# Sequence changes in a minibinder against CheW

The target was CheW, a chemotaxis protein from Bacillaceae: MEEVLTKTIIFKLNGQEYGANIDQIRAIERLDEIVNIPQSSDFIKGIMNLRGSVTPIIDLRTRLGMNEAEPTEQTRILIAHVQEVQVGFIVDEATDVIDIPPEVVEDAPELVTGVDYHYIKGVAKLEDRGMLLLLNLDHVLNLDEIDEVKQVAKE

The starting binder was a 77-residue miniprotein: MATFEEVRAAIERAEREGQAAEIDVRLVYDAGAHAELEIEAPGEEEPLRAYLSDEDFRAILRLLLRAGERELEIQAR

This is the structural model for those sequences.
């Protein structure tokens, strides 16, 4: 039986480690100048120009209901494509890359009662790191939020 | 073509000298095979280019994440 290891980027949000599949990540950037967009939703920090591409920047901490942290030299932006739109997600740090065997990944909690849980792909139980929450970046935004981000990216 | 050790040394030198924010990296990886790397680092007149085994790719990526480079572009094939 062939095992296909998933390379996972490890990042932190408010001191807690999370993982996302490297296949969802196009780049990892330092935080740079962000141009605010008036009258946008609170989770949209603004836009950045990334090599000629106007990229909406989302504070992942705020989007997931956490407190916004002040930028540090370790602050990173994870660049991903969500439904054909390039977006950037601010995280507190990007710290590691590991291989995760599929057999150690369990489904998210069996009770799904709110939107907060559908962006959790699963939980990995790792001997040397404990439990790691795996995010699906494609699901962090709902349909209305994706539409708003698409409008910001067009401008 | 640069070796893994030459790439690591360039990154570590930039980090040691407080210049990690001037590093630009483009990685193209092929799952389970190898990664192609192009790195522009301070002190190097031309970009370093390397082919990295899966193990070396993970090692360089960890080093880049720690060093805090300006740009790390990742392209899956």
């Amino acid at each position: 039986m062939e095992e296909v290891l998933t390379k996972t980027i490890i990042f932190k949000l408010n001191g807690q480690e999370y993982g996302a599949n490297i296949d969802q990540i196009r780049a990892i950037e330092r935080l740079d100048e962000i141009v605010n967009i008036p009258q946008s939703s609170d989770f949209i920090k603004g836009i950045m120009n990334l090599r000629g591409s106007v990229t909406p920047i989302i504070d992942l901490r705020t989007r997931l209901g956490m407190n916004e942290a002040e930028p540090t030299e370790q602050t990173r932006i994870l660049i991903a494509h969500v439904q054909e739109v390039q977006v950037g997600f601010i995280v507190d740090e990007a710290t590691d890359v590991i291989d995760i065997p599929p057999e150690v990944v369990e489904d998210a909690p069996e009770l799904v009662t709110g939107v907060d849980y559908h962006y959790i792909k699963g939980v990995a139980k790792l001997e040397d790191r404990g439990m790691l929450l795996l995010l699906n970046l494609d699901h962090v935004l709902n349909l209305d939020e994706i539409d708003e981000v698409k409008q910001v990216a067009k401008e | 073509m640069a070796t893994f050790e030459e790439v690591r040394a360039a990154i570590e030198r930039a980090e040691r000298e407080g210049q990690a924010a001037e590093i630009d990296v483009r990685l193209v990886y092929d799952a389970g095979a190898h990664a192609e790397l192009e790195i522009e680092a301070p002190g190097e007149e031309e970009p370093l280019r390397a082919y990295l085994s899966d193990e070396d790719f993970r090692a360089i990526l960890r080093l880049l994440l720690r060093a805090g480079e300006r740009e790390l572009e990742i392209q899956a094939r």

The site centred on two stretches of target strand. Along the first, binder strand 4 made backbone hydrogen bonds from L72 and I74 to target I28 and R26. Against the second, target A94 to D99, lay binder helix 2, which also reached target K7. Nearby, binder Y29 rested on target I22 and hydrogen-bonded to target D23.

All structures and outcomes here were computed, not measured, with each mutation judged by how a predicted interface scored. Every round began from the best design so far, called the baseline.

## Helix 2 and its neighbours

In round 1, L65H with L72W ranked far below the baseline. Binder L65 had lain against target A94 and D96, while L72 paired with target I28. The variant could not be placed reliably on the target. A polar histidine or a bulky tryptophan could have disturbed the fit, but their effects were not separated.

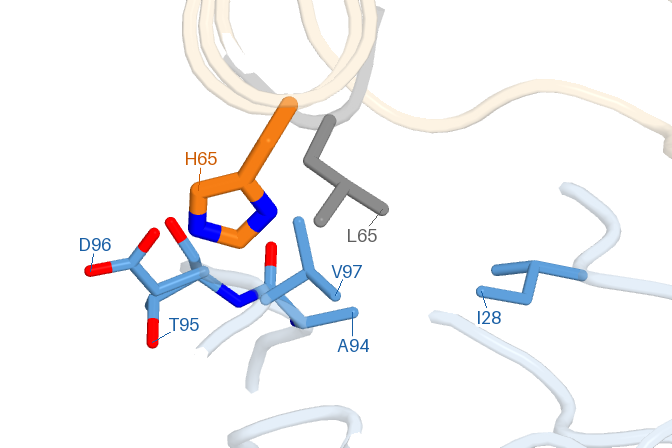
L65H laid onto the baseline pose near target I28 and A94 to V97, with the old side chain gray, the new one orange and target residues blue. Here and below, any dashes link polar atoms that lie close in one sampled model; the text goes by what most predictions agree on, which may be fewer bonds.

Round 2 combined L65G with E69S and was far inferior by the score. Binder E69, in a loop, had only grazed target I28 and R30. Glycine removed the side chain at 65 and tends to destabilize helices, making it the likelier cause, though neither mutation was isolated and no dependable pose emerged.

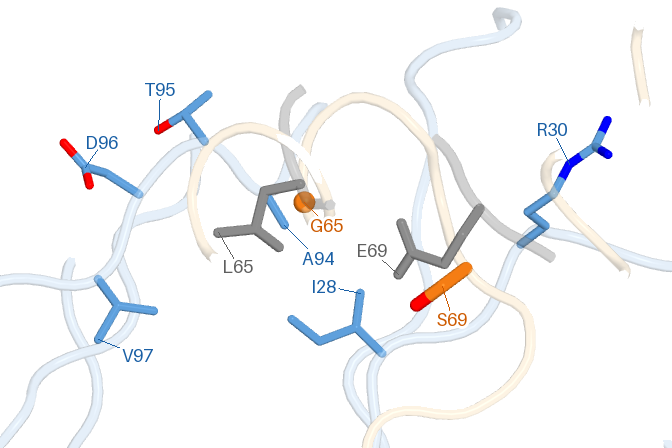
L65G and E69S with target I28, R30 and A94 to V97.

D54L, in round 3, greatly underperformed in silico. Binder D54 had formed a salt bridge with target K7, despite lying near the negative target D99. With leucine the pose became uncertain, suggesting that the bridge was worth more than relief from that repulsion.

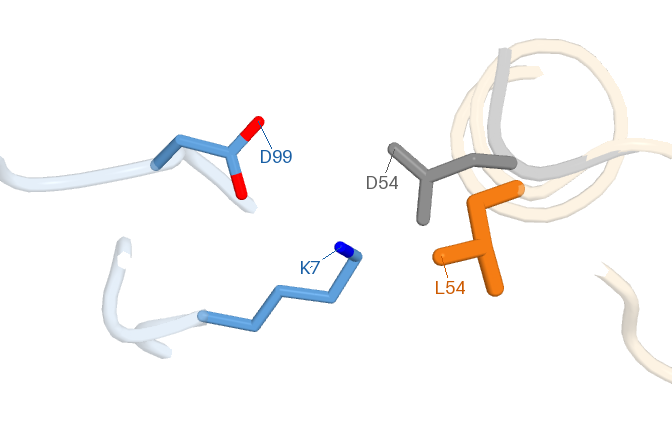
D54L laid onto the baseline pose beside target K7 and D99.

Round 4's L61M ranked about level with the baseline and was not kept. Methionine sat against target V97 as leucine had, so this nonpolar contact seemed tolerant of shape. Binder R62 lost its hydrogen bond to the target V97 backbone at no evident cost.

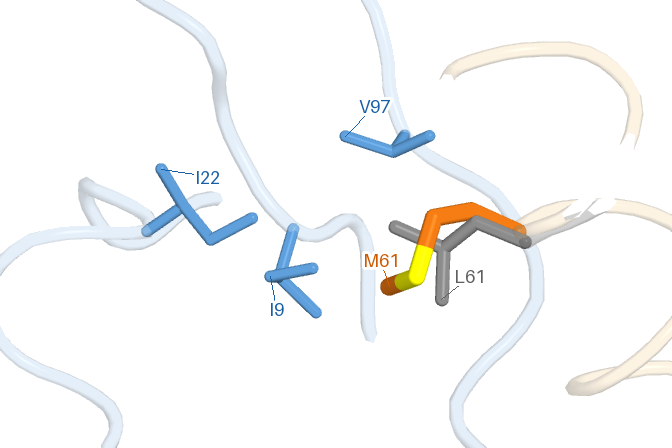
L61M with target I9, I22 and V97.

## Strand 4 and the loop before it

In round 5, G68Y was computed to be unfavorable. The backbone of this loop glycine had hydrogen-bonded to target R30, and the variant had no well-defined placement. Glycine can adopt backbone angles that strain other residues, and the loop may have needed them.

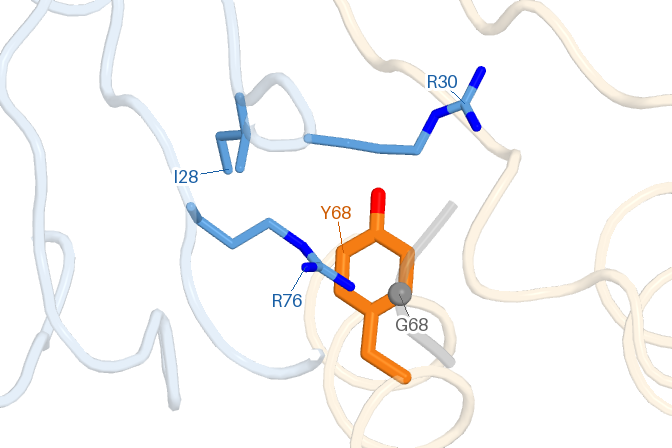
G68Y with target I28, R30 and R76.

E73Y left the ranking essentially unchanged in round 6 and was set aside. Binder E73, on strand 4, had only brushed target R26 and A27. Tyrosine did likewise and just reached target R51, apparently finding little surface for its ring.

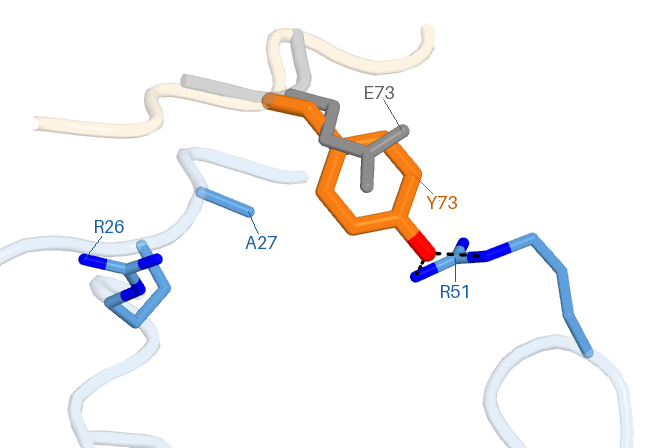
E73Y with target R26, A27 and R51.

Round 7 tried L72F, which ranked lower. Binder L72 had paired backbone to backbone with target I28, but the variant's position was unresolved. Phenylalanine offers the same backbone groups, so its larger ring probably interfered with how the strands met.

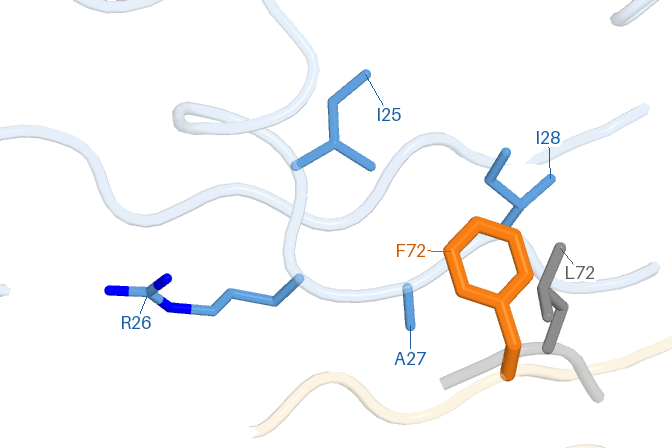
L72F laid onto the baseline pose beside target I25 to I28.

In round 8, I74L far outperformed the baseline in silico and was carried forward. Both residues lay against target I22 and hydrogen-bonded to the target R26 backbone. Elsewhere, binder R58 gained contact with target I98 and no longer sat near the positive target K7. Leucine branches farther from the backbone and may have fitted more easily, though its own contacts did not explain so large a gain.

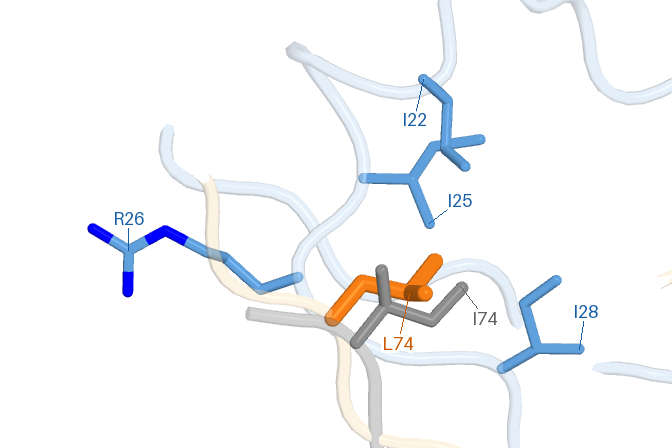
I74L with target I22, I25, R26 and I28.

R70P, in round 9, was computed to be strongly unfavorable. Binder R70, in the loop, had made only glancing contact with target I28, E29 and R30. Proline restricts the backbone and lacks an amide hydrogen, either of which might explain why no reliable pose remained.

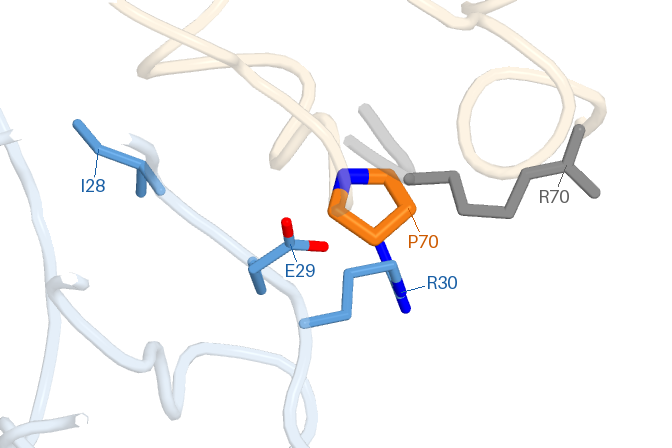
R70P laid onto the baseline pose beside target I28, E29 and R30.

Round 10's E71R was superior by the score and joined the baseline. Binder E71 had formed a salt bridge with target R51 while lying near the like-charged target E29. Arginine touched both but reversed the relationship, bridging to E29 and sitting near R51. That pairing may have suited the geometry better, even though binder L65 lost contact with target I28 and binder E73 lost a bridge to target R51.

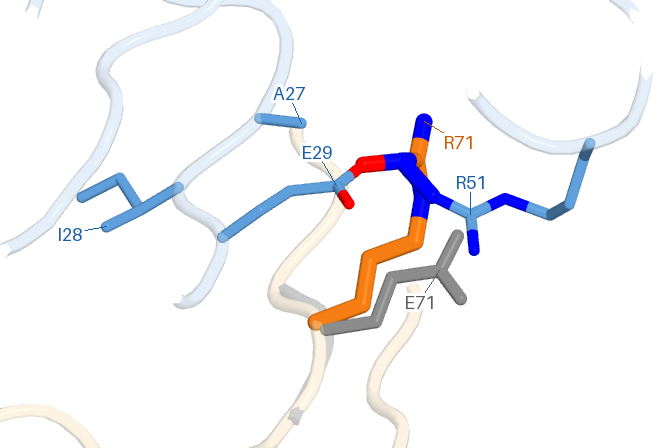
E71R with target A27, I28, E29 and R51.

## The helix face and the rim

In round 11, L65E ranked far lower. Binder L65 had covered target A94, T95 and D96, and the variant could not be confidently positioned. Glutamate would have put negative charge beside D96. More generally, all three replacements at 65 removed a nonpolar side chain, consistent with a need for hydrophobic packing there.

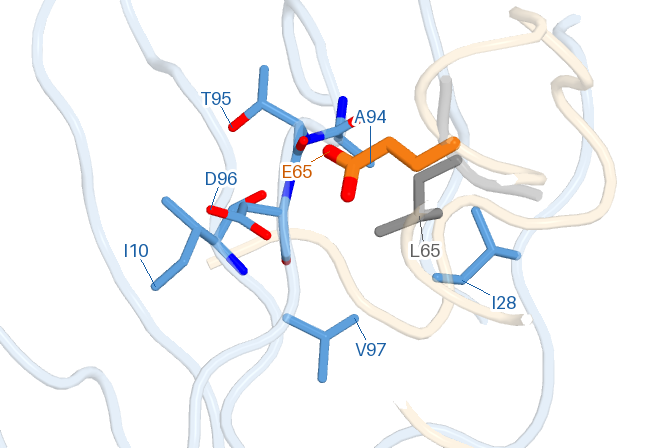
L65E laid onto the baseline pose near target I10, I28 and A94 to V97.

A31M underperformed heavily in silico in round 12. Binder A31, in a loop, had no consistent target contact, and methionine only skimmed target D23, while binder R62 gained a hydrogen bond to the target V97 backbone. These contacts did not account for the drop.

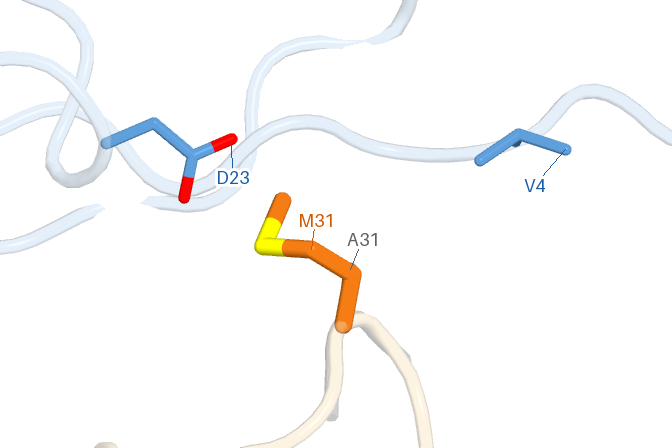
A31M with target V4 and D23.

## Opposite target E29 and R30

Round 13 tested R71G, which was much inferior by the score. The salt bridge to target E29 and the packing against target E29 and R51 disappeared, the binder shifted, and its L72 stopped packing against target I28. Glycine probably cost both side-chain contact and strand rigidity.

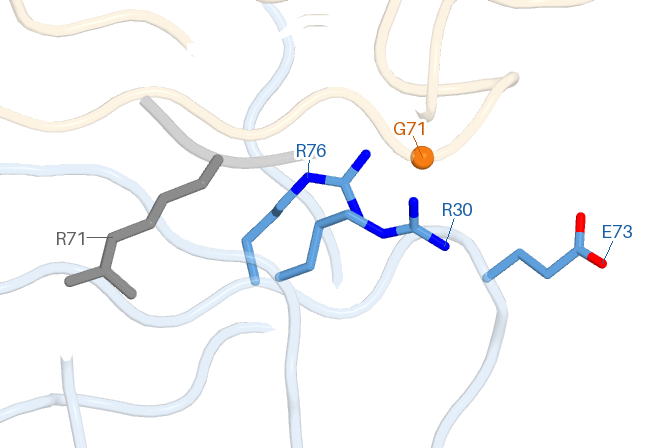
R71G, with the old binder laid onto the new pose, near target R30, E73 and R76.

In round 14, R70G ranked far beneath the baseline. By this stage binder R70 shared a backbone hydrogen bond with target R30, which glycine scarcely reached. Binder A21 and G68 also lost their contacts with R30. Together with the proline result, this suggested that the loop needed a particular backbone shape.

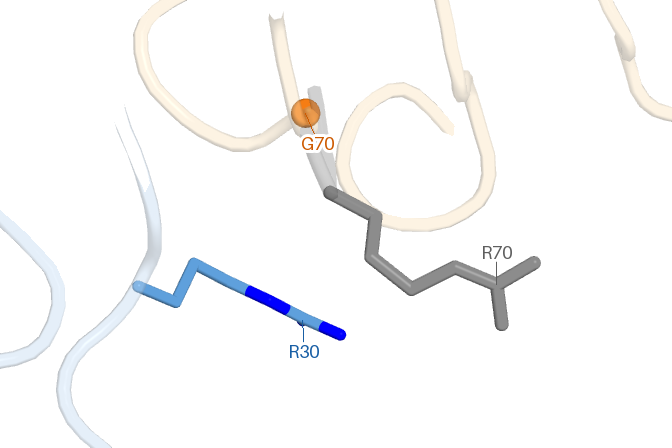
R70G with target R30.

## Across the helix and strand

F57L was computed to be unfavorable in round 15. On helix 2, leucine leaned on target K7 as phenylalanine had, and binder L74 gained contact with target I25. The contacts gave no clear cause, although a broad ring may cover lysine's long carbon chain better.

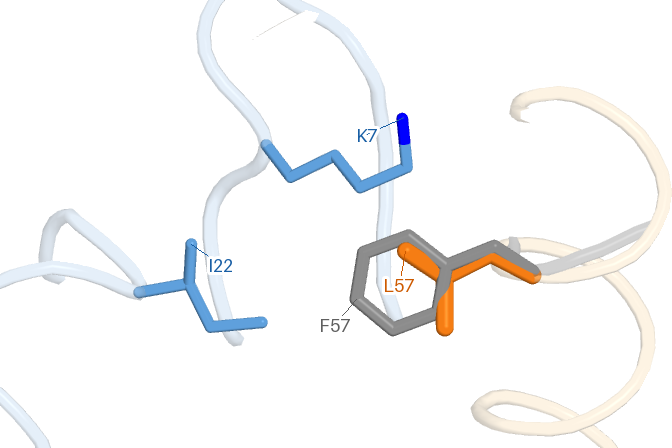
F57L with target K7 and I22.

Round 16 paired L61V with R71T and scored on a par with the baseline, so neither was kept. Valine still met target V97. Threonine gave up the salt bridge but touched target E29 and hydrogen-bonded to both it and target R51. Binder R58 and R62 gained packing against target D99 and D96 respectively, while R58 came near the positive target K7. Either mutation could have masked the other's effect.

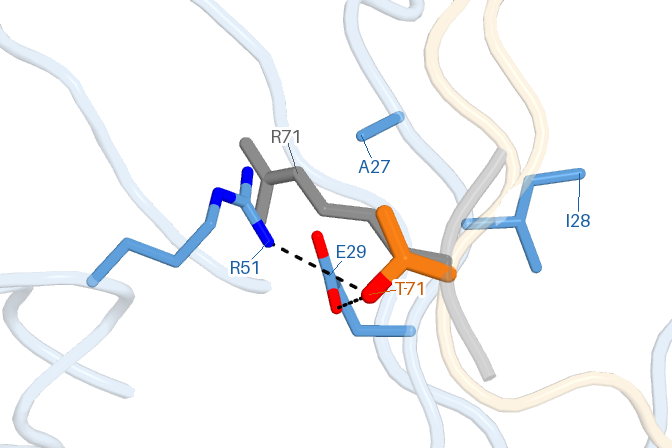
R71T with target A27, I28, E29 and R51.

In round 17, I23V with L74I underperformed in silico. Binder position 23, on strand 1, had no lasting target contact with either residue. Position 74 kept its contacts with target I22 and R26, and binder R62 gained a hydrogen bond to the target V97 backbone. The decline agreed with round 8's preference for leucine, though I23V may have contributed.

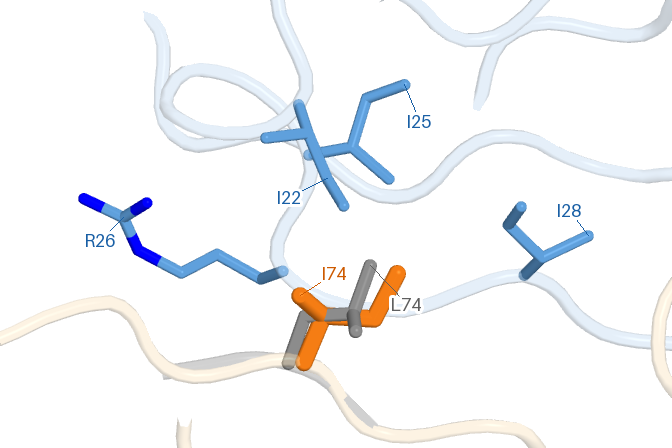
L74I with target I22, I25, R26 and I28.

Round 18 applied L72F to the newer baseline, and it ranked far lower. Binder L72 by then packed against target I28 as well as pairing with its backbone. Phenylalanine again left the pose uncertain, supporting the inference that this spot had little room for a ring.

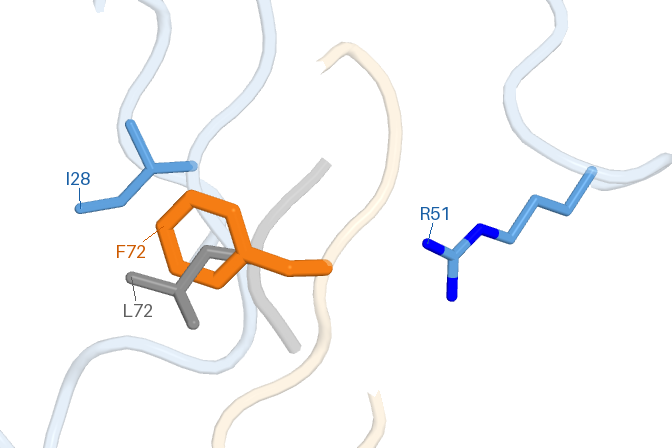
L72F with target I28 and R51.

In round 19, L61V with E69V ranked higher, and both were kept. Binder V61 retained contact with target V97, while V69 only grazed target R30. Binder F57 gained packing against target I22, and R58 against target D99, although R58 neared target K7 and L72 lost its packing against target I28. The contrast with round 16 hinted at a role for E69V, but that variant also differed at 71, so neither mutation could take sole credit.

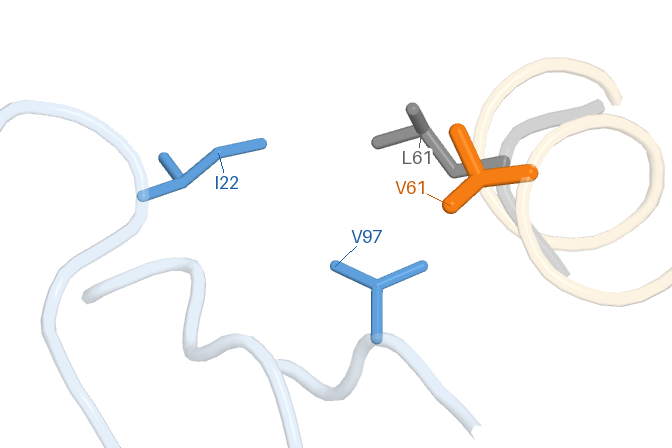
L61V with target I22 and V97.

## The whole interface

The best design carried L61V, E69V, E71R and I74L. It ranked far above the start and had a confidently predicted interface.

Its sequence was: MATFEEVRAAIERAEREGQAAEIDVRLVYDAGAHAELEIEAPGEEEPLRAYLSDEDFRAIVRLLLRAGVRRLELQAR

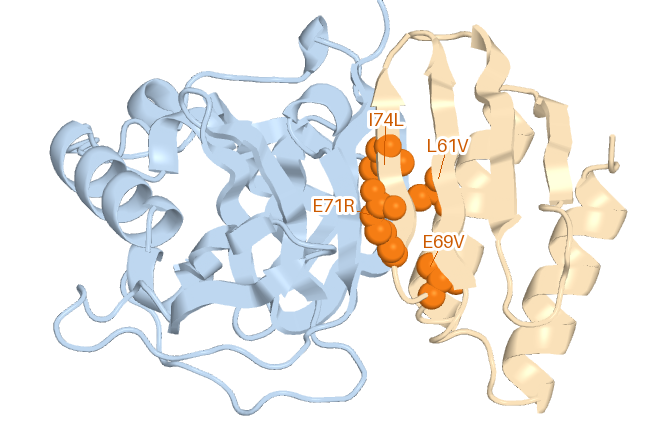
The final complex, with the target pale blue, the binder pale orange and side chains that differ from the start as orange spheres.

The predictions favored a binder strand paired with the backbone of target R26 and I28, with leucine at binder positions 72 and 74. At binder 71 they favored a side chain able to engage target E29: arginine outranked glutamate, and threonine appeared workable alongside L61V. The preceding loop fared best with G68 and R70, whose backbones held target R30.

On helix 2, they favored nonpolar packing flanked by complementary charges. Binder L65 covered target I28 and A94 to D96, F57 lay on target K7 and I22, and position 61 accepted valine, leucine or methionine against target V97. Binder D54 supplied a negative partner for target K7. The salt bridges from binder R58 and R62 to target D99 and D96, and the contacts of binder A21 and Y29, were present in the final model but never tested by mutation.

For predicted binding, the changes to avoid were aromatic bulk at binder 68 or 72, glycine or proline at 70, glycine at 71, isoleucine at 74, and loss of the leucine at 65, the ring at 57 or the charge at 54. Methionine at 31 was also strongly disfavored, despite hardly meeting the target.